# Fitting a minibinder to a bacterial thioesterase domain

The surface this binder covers is a broad patch of mostly hydrophobic side chains, bordered by charged residues and by strands and loops whose backbones are open to hydrogen bonding. It belongs to a thioesterase domain-containing protein from a Leucobacter species.

Target sequence: MEAERVQYFERATYLDVKHAAYGEPEGLGYGEGLLEGFHLLGMIDFLLTSIIEVDDGLNVTPWNYGLDHVRFVSVLRLSDVFRLRVMLSGVQIRPSGTLVSFETSAEVDNRERPGFTATFHSLWTDNSRQGERTAPQQGARGESTNE

Starting binder, 77 residues: GGKSLKIRFRLREENSFDADRRELRIAIVAAFIAARQRRQGKFESVEEVREKAKKLVEEAIKKAKEKGDPHIDIEIN

Predicted complex (target, then binder):
Amino acid sequence: MEAERVQYFERATYLDVKHAAYGEPEGLGYGEGLLEGFHLLGMIDFLLTSIIEVDDGLNVTPWNYGLDHVRFVSVLRLSDVFRLRVMLSGVQIRPSGTLVSFETSAEVDNRERPGFTATFHSLWTDNSRQGERTAPQQGARGESTNE
Amino acid sequence: GGKSLKIRFRLREENSFDADRRELRIAIVAAFIAARQRRQGKFESVEEVREKAKKLVEEAIKKAKEKGDPHIDIEIN
Repeated sequence: MEAERVQYFERATYLDVKHAAYGEPEGLGYGEGLLEGFHLLGMIDFLLTSIIEVDDGLNVTPWNYGLDHVRFVSVLRLSDVFRLRVMLSGVQIRPSGTLVSFETSAEVDNRERPGFTATFHSLWTDNSRQGERTAPQQGARGESTNE
Repeated sequence: GGKSLKIRFRLREENSFDADRRELRIAIVAAFIAARQRRQGKFESVEEVREKAKKLVEEAIKKAKEKGDPHIDIEIN
């Protein structure tokens, strides 16, 4: 994680304005290299999708469907060495597509407590419906191992 | 029958954001296997699918290292 990207996230999310409104001393923010929990969650999509070059025989488009059971367990800083732990935890068929669920956590070197834990849901929609829709529809029954 | 799925990963990645590349690859391969199975009416457990994915990923890494290939290719039938 680069310090410049952390600063951009604060500005994009108005955290710089919020800190100023609290009367915080000038130069707060990243002097301590704090990583914002919501910034880390936003990176889950990048980790799951940007490292793959896929010839996808399923012919689907993934949508970020949601998160469940999010816990920010311990504070992460730029000086920490961490990695994302991910495993498949569920697959549910719906009329609009396939809901794929992953258990995720931020494992931190030399620390038993993770930075965060979360269930990440991705909805994979069928591209054969081109020109009709830009977002998935809900309401399917299917096999589910998720809440 | 049907179309096979092909997934490609880099064998080595240089970035400051560490992910357990083996676990991440296994999770992604497992997701594709499970999604395809559910569309075909198959009902293996998520645990069984993760184990299949692990075997595929481990074999593909071994083959890529033997060939000096900078990519890992996995085919799912």

The binder lays its first helix across the patch, with its first strand on one flank and its second helix on the other. Every structure and binding change described here is a computational prediction, not an observation. Each mutant is built on the best design so far, the incumbent, and compared with it. Swaps always refer to binder residues.

## 1. K6R/A27F

The predicted affinity conferred by K6R/A27F trails that of the starting design by a wide margin. Binder A27, on the first helix, sits against target V86 and F102, while binder K6, on the first strand, only grazes the target. The mutant cannot be placed reliably, so there are no new contacts to read. A phenyl ring may simply be too large for the alanine's space.

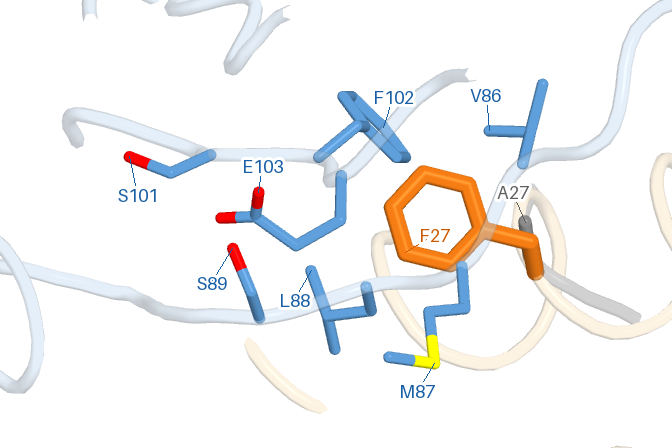
A27F, overlaid on the earlier design's pose near target V86, L88 and F102, with the old side chain gray, the new one orange and target residues blue. Each close-up shows one of several predicted models, with close polar atoms joined by dashes; a bond that most other predictions lack is treated as absent in the text.

## 2. V49L

So here's the deal with V49L: it is predicted to bind the target better. Valine at this second-helix position makes no lasting contact, but the longer leucine reaches target L88, probably extending the hydrophobic interface. Binder A31 and A35 also gain contacts with target V100 and L58, respectively. This mutant becomes the incumbent.

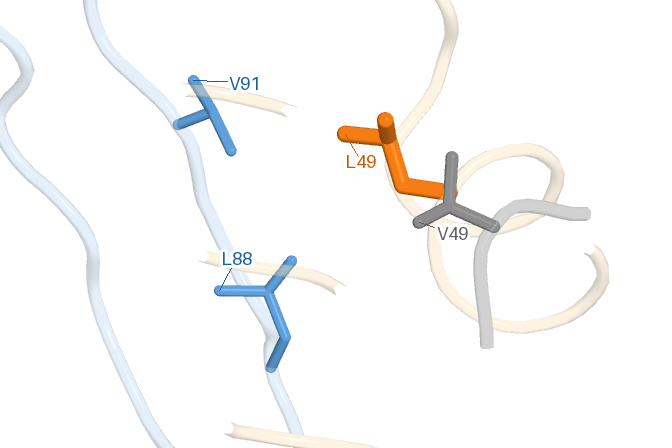
V49L beside target L88 and V91.

## 3. F9L/A27V/R38K

If F9L/A27V/R38K is introduced, the computed verdict for binding is severe impairment. Binder R38, late in the first helix, hydrogen-bonds to the backbone of target R94, P95 and G97 and forms a salt bridge with target D126. Of those polar links, lysine keeps only the one to P95.

Binder L9 and V27 retain their predecessors' partners, though the branched valine could be a tight fit. Losing arginine's network is a plausible cause, but the swaps cannot be separated.

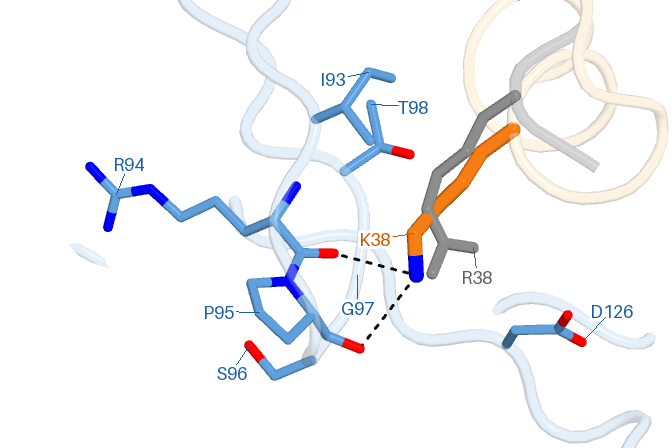
R38K with target I93 through T98 and D126.

## 4. E13D

In the E13D mutant, the binder's modelled hold on the target is essentially unchanged. Neither acid makes a stable contact from this loop position. Nearby, binder F17 loses touch with target L47 and F82 at no evident cost. A tie leaves the incumbent in place.

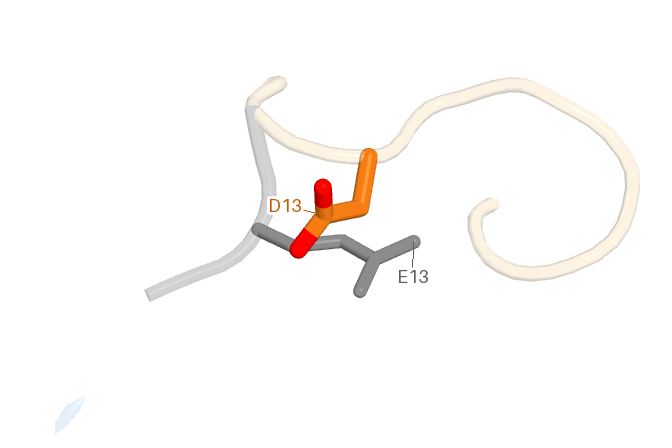
E13D, with no target residue close enough to draw.

## 5. I7Y/R21M/V46H

The expected affinity with I7Y/R21M/V46H roughly equals the incumbent's. Binder Y7 settles against target V54, and binder M21 stays at the fringe of target I51. On the second helix, H46 keeps valine's contacts with target L88, S89 and G90 and adds a hydrogen bond to the S89 backbone.

Losses elsewhere, including the salt bridge from binder E23 to target R85, may offset these gains. The swaps are not kept.

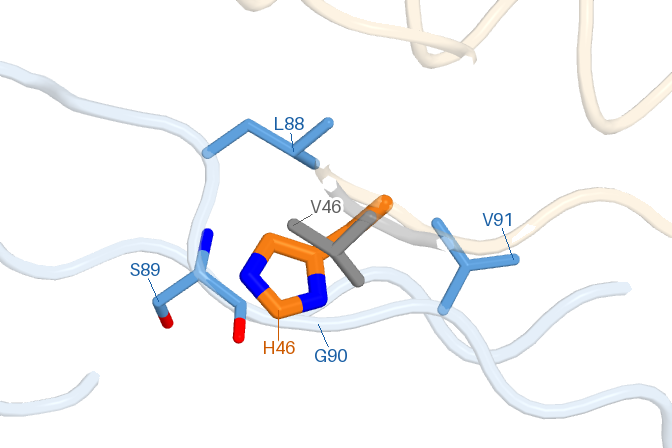
V46H beside target L88, S89, G90 and V91.

## 6. R8K/F32M/A35W

The story with R8K/F32M/A35W is that predicted binding stays about the same. On the first helix, W35 spreads across target V60, T98 and W124 through D126, so there appears to be room for a large ring. Binder M32 keeps target L58 and W124 but gives up phenylalanine's reach to I52 and V54. Binder K8 preserves backbone pairing with target E53 and extends it to V54. Gains and losses may cancel, and the incumbent stands.

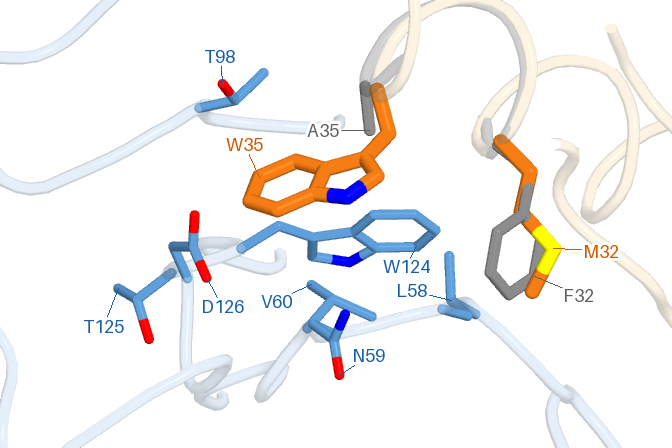
A35W and F32M near target L58, V60, T98 and W124.

## 7. F17V/F32R/R39K

With F17V/F32R/R39K, the forecast for binding is impairment. The shorter V17 in the binder's loop no longer reaches target L47 and F82. Binder R32 gains a salt bridge to target D56, but brings charge against the hydrophobic L58 and W124. Binder K39 keeps arginine's hydrogen bond to the target L58 backbone while losing the links to target N59 and D126. Since F17's contacts vanish harmlessly in mutant 4, the helix swaps are the likelier causes.

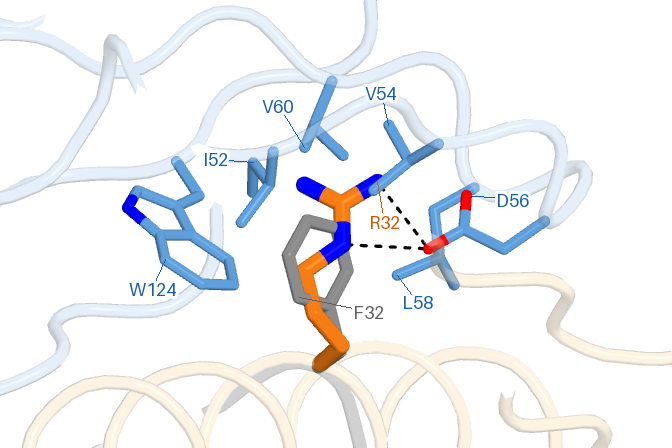
F32R among target I52, V54, D56, L58 and W124.

## 8. I28F/A30V

In the I28F/A30V mutant, the binder's predicted hold is much weaker. Binder I28 touches target I52, and phenylalanine adds target L48, F102 and W124. Binder V30 meets target L88, as alanine does. Meanwhile, binder L24 loses target L48 and binder E23 loses its salt bridge. Extra bulk in the middle of the first helix may keep it from seating well, even as the new ring finds more neighbors.

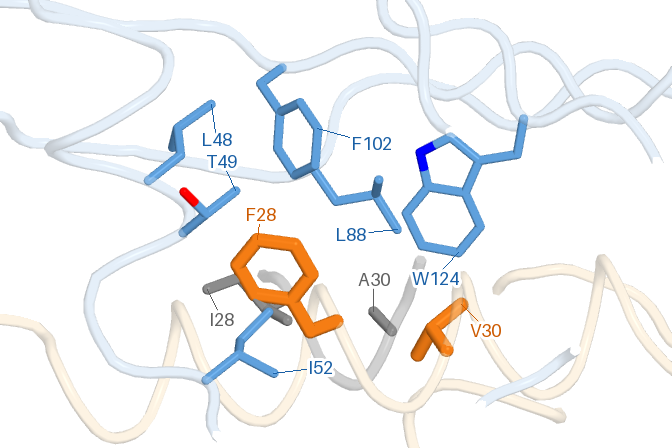
I28F and A30V with target L48, I52, L88, F102 and W124.

## 9. L5Y/R8E/R10M

The computed affinity conferred by L5Y/R8E/R10M falls far below the incumbent's. All three swaps lie on the first strand, which runs beside an acidic stretch of the target. Binder E8 keeps its backbone pairing but puts negative charge near target E53 and D55, and M10 gives up arginine's salt bridge to target E53. Binder Y5 trades target G57 and L58 for V60. Charge repulsion is a reasonable suspect, though binder F32 and A35 also lose hydrophobic contacts.

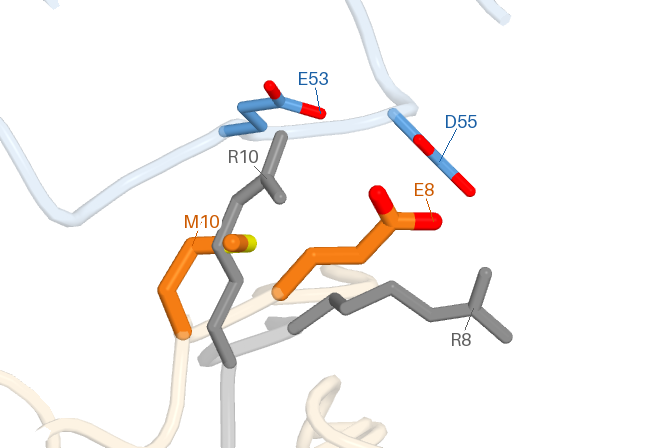
R8E and R10M near target E53 and D55.

## 10. R21Q/E23L/R36N

Here's how R21Q/E23L/R36N comes out: it is expected to bind about as well as the incumbent. Binder positions 21 and 36 are marginal to the interface before and after. Binder L23 still leans on target R85 but cannot form glutamate's salt bridge, which suggests that the bridge is dispensable. None of these first-helix swaps is carried forward.

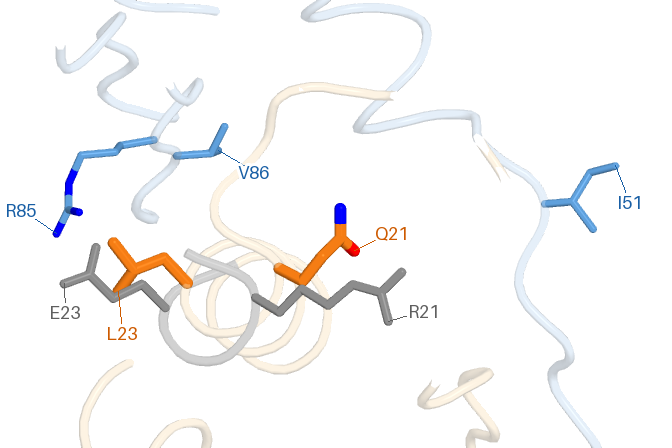
E23L and R21Q with target I51, R85 and V86.

## 11. R50Y

If R50Y is introduced, the prediction is a large loss of binding. From the second helix, R50 lies along target M87 and L88 and hydrogen-bonds to the L88 backbone. Tyrosine sustains none of this, and binder A30 and A35 lose contacts too. This lone swap shows that the position matters, probably because arginine combines a long, flexible stem with a tip that donates hydrogen bonds.

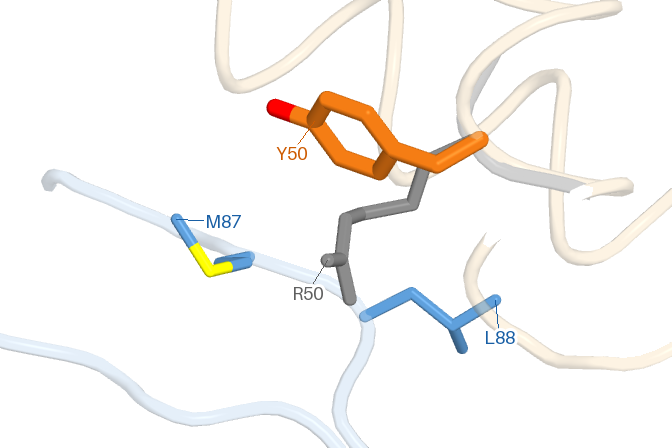
R50Y beside target M87 and L88.

## 12. R8A/D20S

In the R8A/D20S mutant, the modelled grip on the target is weaker. Binder A8 retains the backbone hydrogen bond to target E53 but loses arginine's packing against it. Early in the first helix, S20 makes firmer contact with target R83 than aspartate does. Removing a long, positive side chain beside the acidic strand may outweigh that gain, although neither swap is tested alone.

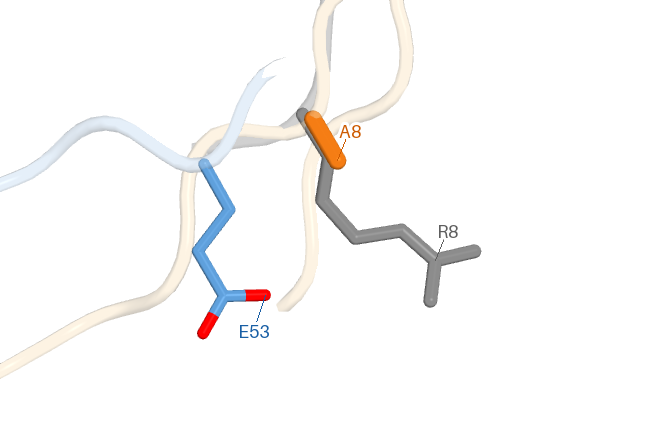
R8A next to target E53.

## 13. A35S

The predicted affinity conferred by A35S trails the incumbent's. Alanine's methyl group rests against target L58 and W124, whereas serine only skims the surface. Tryptophan is tolerated here in mutant 6, so size is an unlikely explanation. More plausibly, a polar hydroxyl is a poor match for this hydrophobic spot.

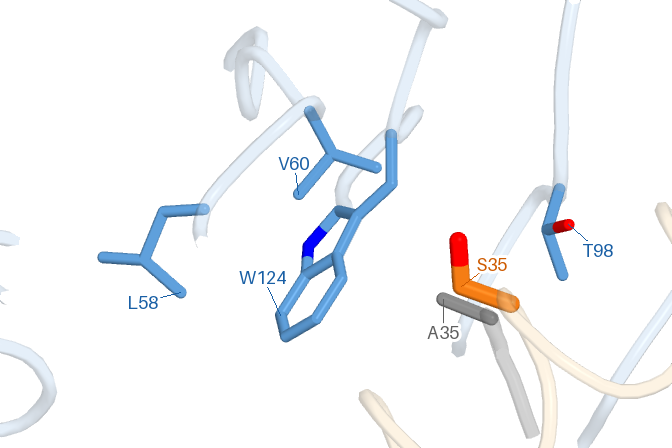
A35S among target L58, V60, T98 and W124.

## 14. K6R/L24H

So here's the deal with K6R/L24H: the model has it binding better. On the first helix, H24 keeps leucine's contacts with target L48, I51 and V86 and adds a hydrogen bond to the L48 backbone. At binder position 6, backbone pairing moves from target D55 to D56.

Adding a polar bond while preserving packing is an appealing explanation, but K6R may contribute too. Both swaps join V49L in the new incumbent.

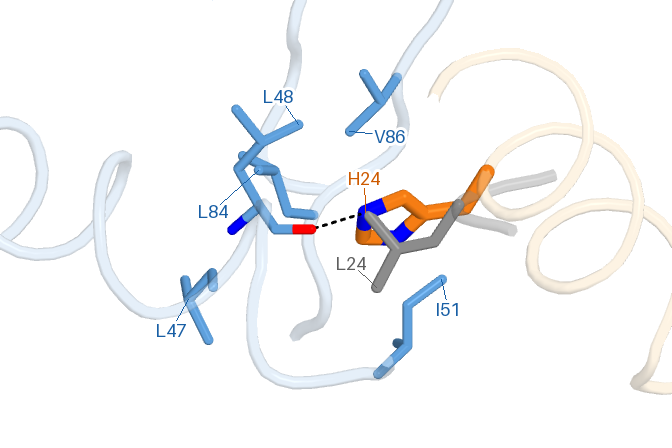
L24H with target L47, L48, I51, L84 and V86.

## 15. R8K/R38D/V46Y

Introduce R8K/R38D/V46Y, and the computed verdict is heavy impairment. Binder D38 still touches target I93, but the hydrogen bonds to the adjoining backbone and the salt bridge to target D126 are gone. The whole binder shifts.

A new salt bridge from binder K8 to target D55 and a hydrogen bond from binder Y46 to the target V91 backbone do not rescue it. Together with mutant 3, this points to binder R38 as an anchor.

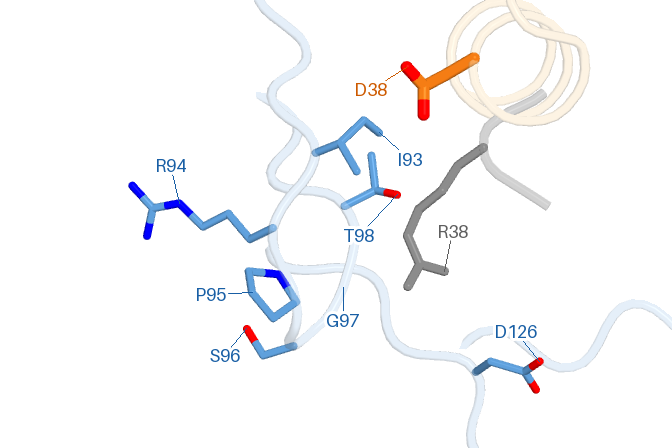
R38D with target I93 through T98 and D126.

## 16. L5V/D20V/A27S

In the L5V/D20V/A27S mutant, the binder's predicted hold is stronger. Binder S27 keeps alanine's neighbors and adds hydrogen bonds to the backbone of target V86 and L88. Binder V20 gives up aspartate's salt bridge with target R85, but rests against target R83 and R85 and removes a negative charge near target E107. Binder V5 keeps target L58 while releasing G57.

Both the new hydrogen bonds and the relief of repulsion could help. All three swaps enter the incumbent together.

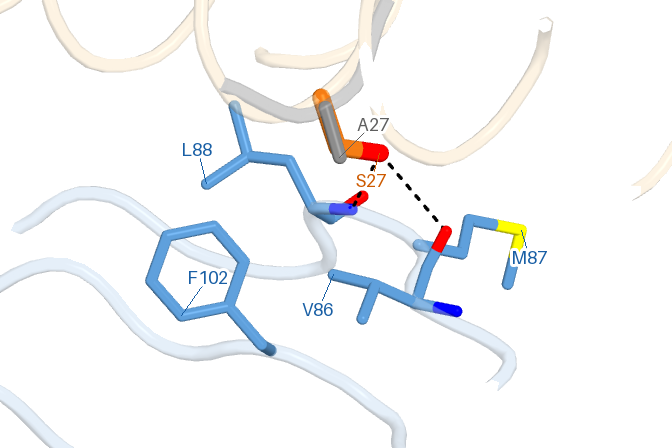
A27S beside target V86, M87, L88 and F102.

## 17. E23R/R25A/F32L

The expected affinity with E23R/R25A/F32L falls short of the incumbent's. Binder R23 still touches target M87 but places positive charge near target R85. Binder L32 retains target L58 and W124 while losing D55, and binder A35 slips off target W124. Binder position 25 stays peripheral. Repulsion, the missing aromatic ring or both could account for the decline.

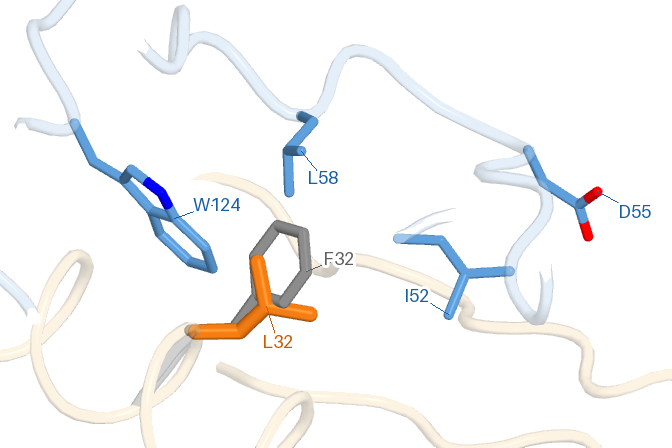
F32L near target I52, D55, L58 and W124.

## 18. S27E/F32V/A35G

The upshot for S27E/F32V/A35G is far worse predicted binding. Binder E27 keeps a hydrogen bond to the target L88 backbone but loses target V86 and F102, as might be expected of a long, charged residue in a tight space. Binder V32 holds only target L58, and binder G35 has no side chain to offer target L58 or W124. The first helix thus loses packing at several places at once, and the incumbent stays.

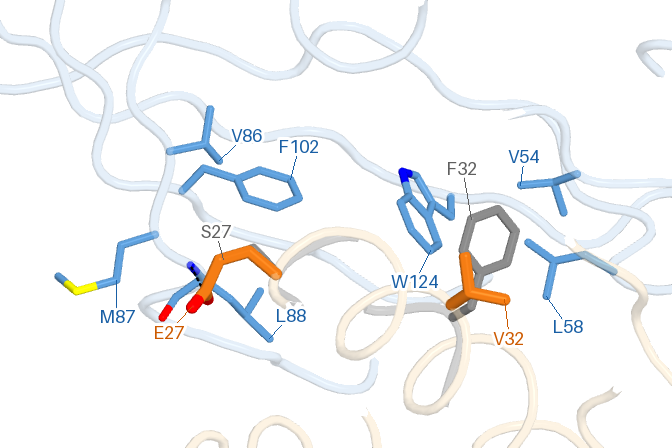
S27E and F32V with target L58, V86, M87, L88, F102 and W124.

## The best design

The best design is mutant 16, which carries L5V/K6R/D20V/L24H/A27S/V49L. It is predicted to bind far better than the starting design, and its interface is modelled with confidence.

Final sequence: GGKSVRIRFRLREENSFDAVRREHRISIVAAFIAARQRRQGKFESVEELREKAKKLVEEAIKKAKEKGDPHIDIEIN

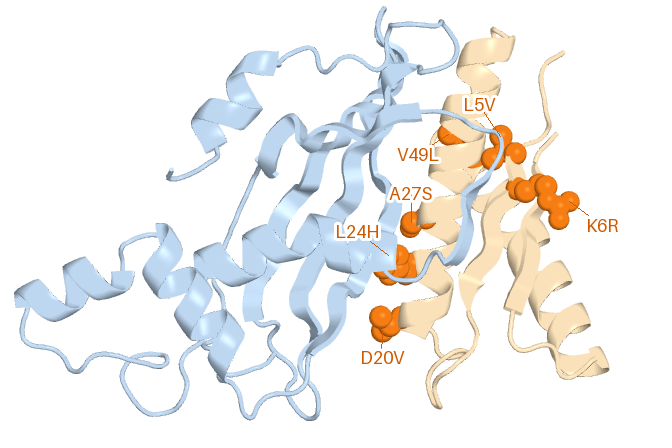
The final complex, with the target pale blue, the binder pale orange and side chains that differ from the start as orange spheres.

## What this target wants from a binder

The predictions favor a first helix that fits closely against the hydrophobic patch. That means a small residue at binder position 27, with serine in the best design, and nonpolar side chains such as I28, A31, F32 and A35 facing target I52, L58, F102 and W124. On the second helix, leucine at 49 is preferred to valine, apparently for its reach to target L88.

They also favor side chains that hydrogen-bond to the target's backbone, as binder H24, S27, R38 and R39 do. Arginine at binder position 50 is worth keeping too, given the cost of tyrosine there. The first strand should pair with the backbone of target E53 through D56 and offer positive side chains to that acidic stretch.

On the binder, the predictions discourage extra bulk at 27 and around 28 and 30, serine or glycine at 35, and replacing R38. They also disfavor negative charge beside target E53 and D55, and positive charge beside target R85. The lessons from V49L, R50Y and A35S rest on single swaps, while the others are inferred from combinations and are less certain.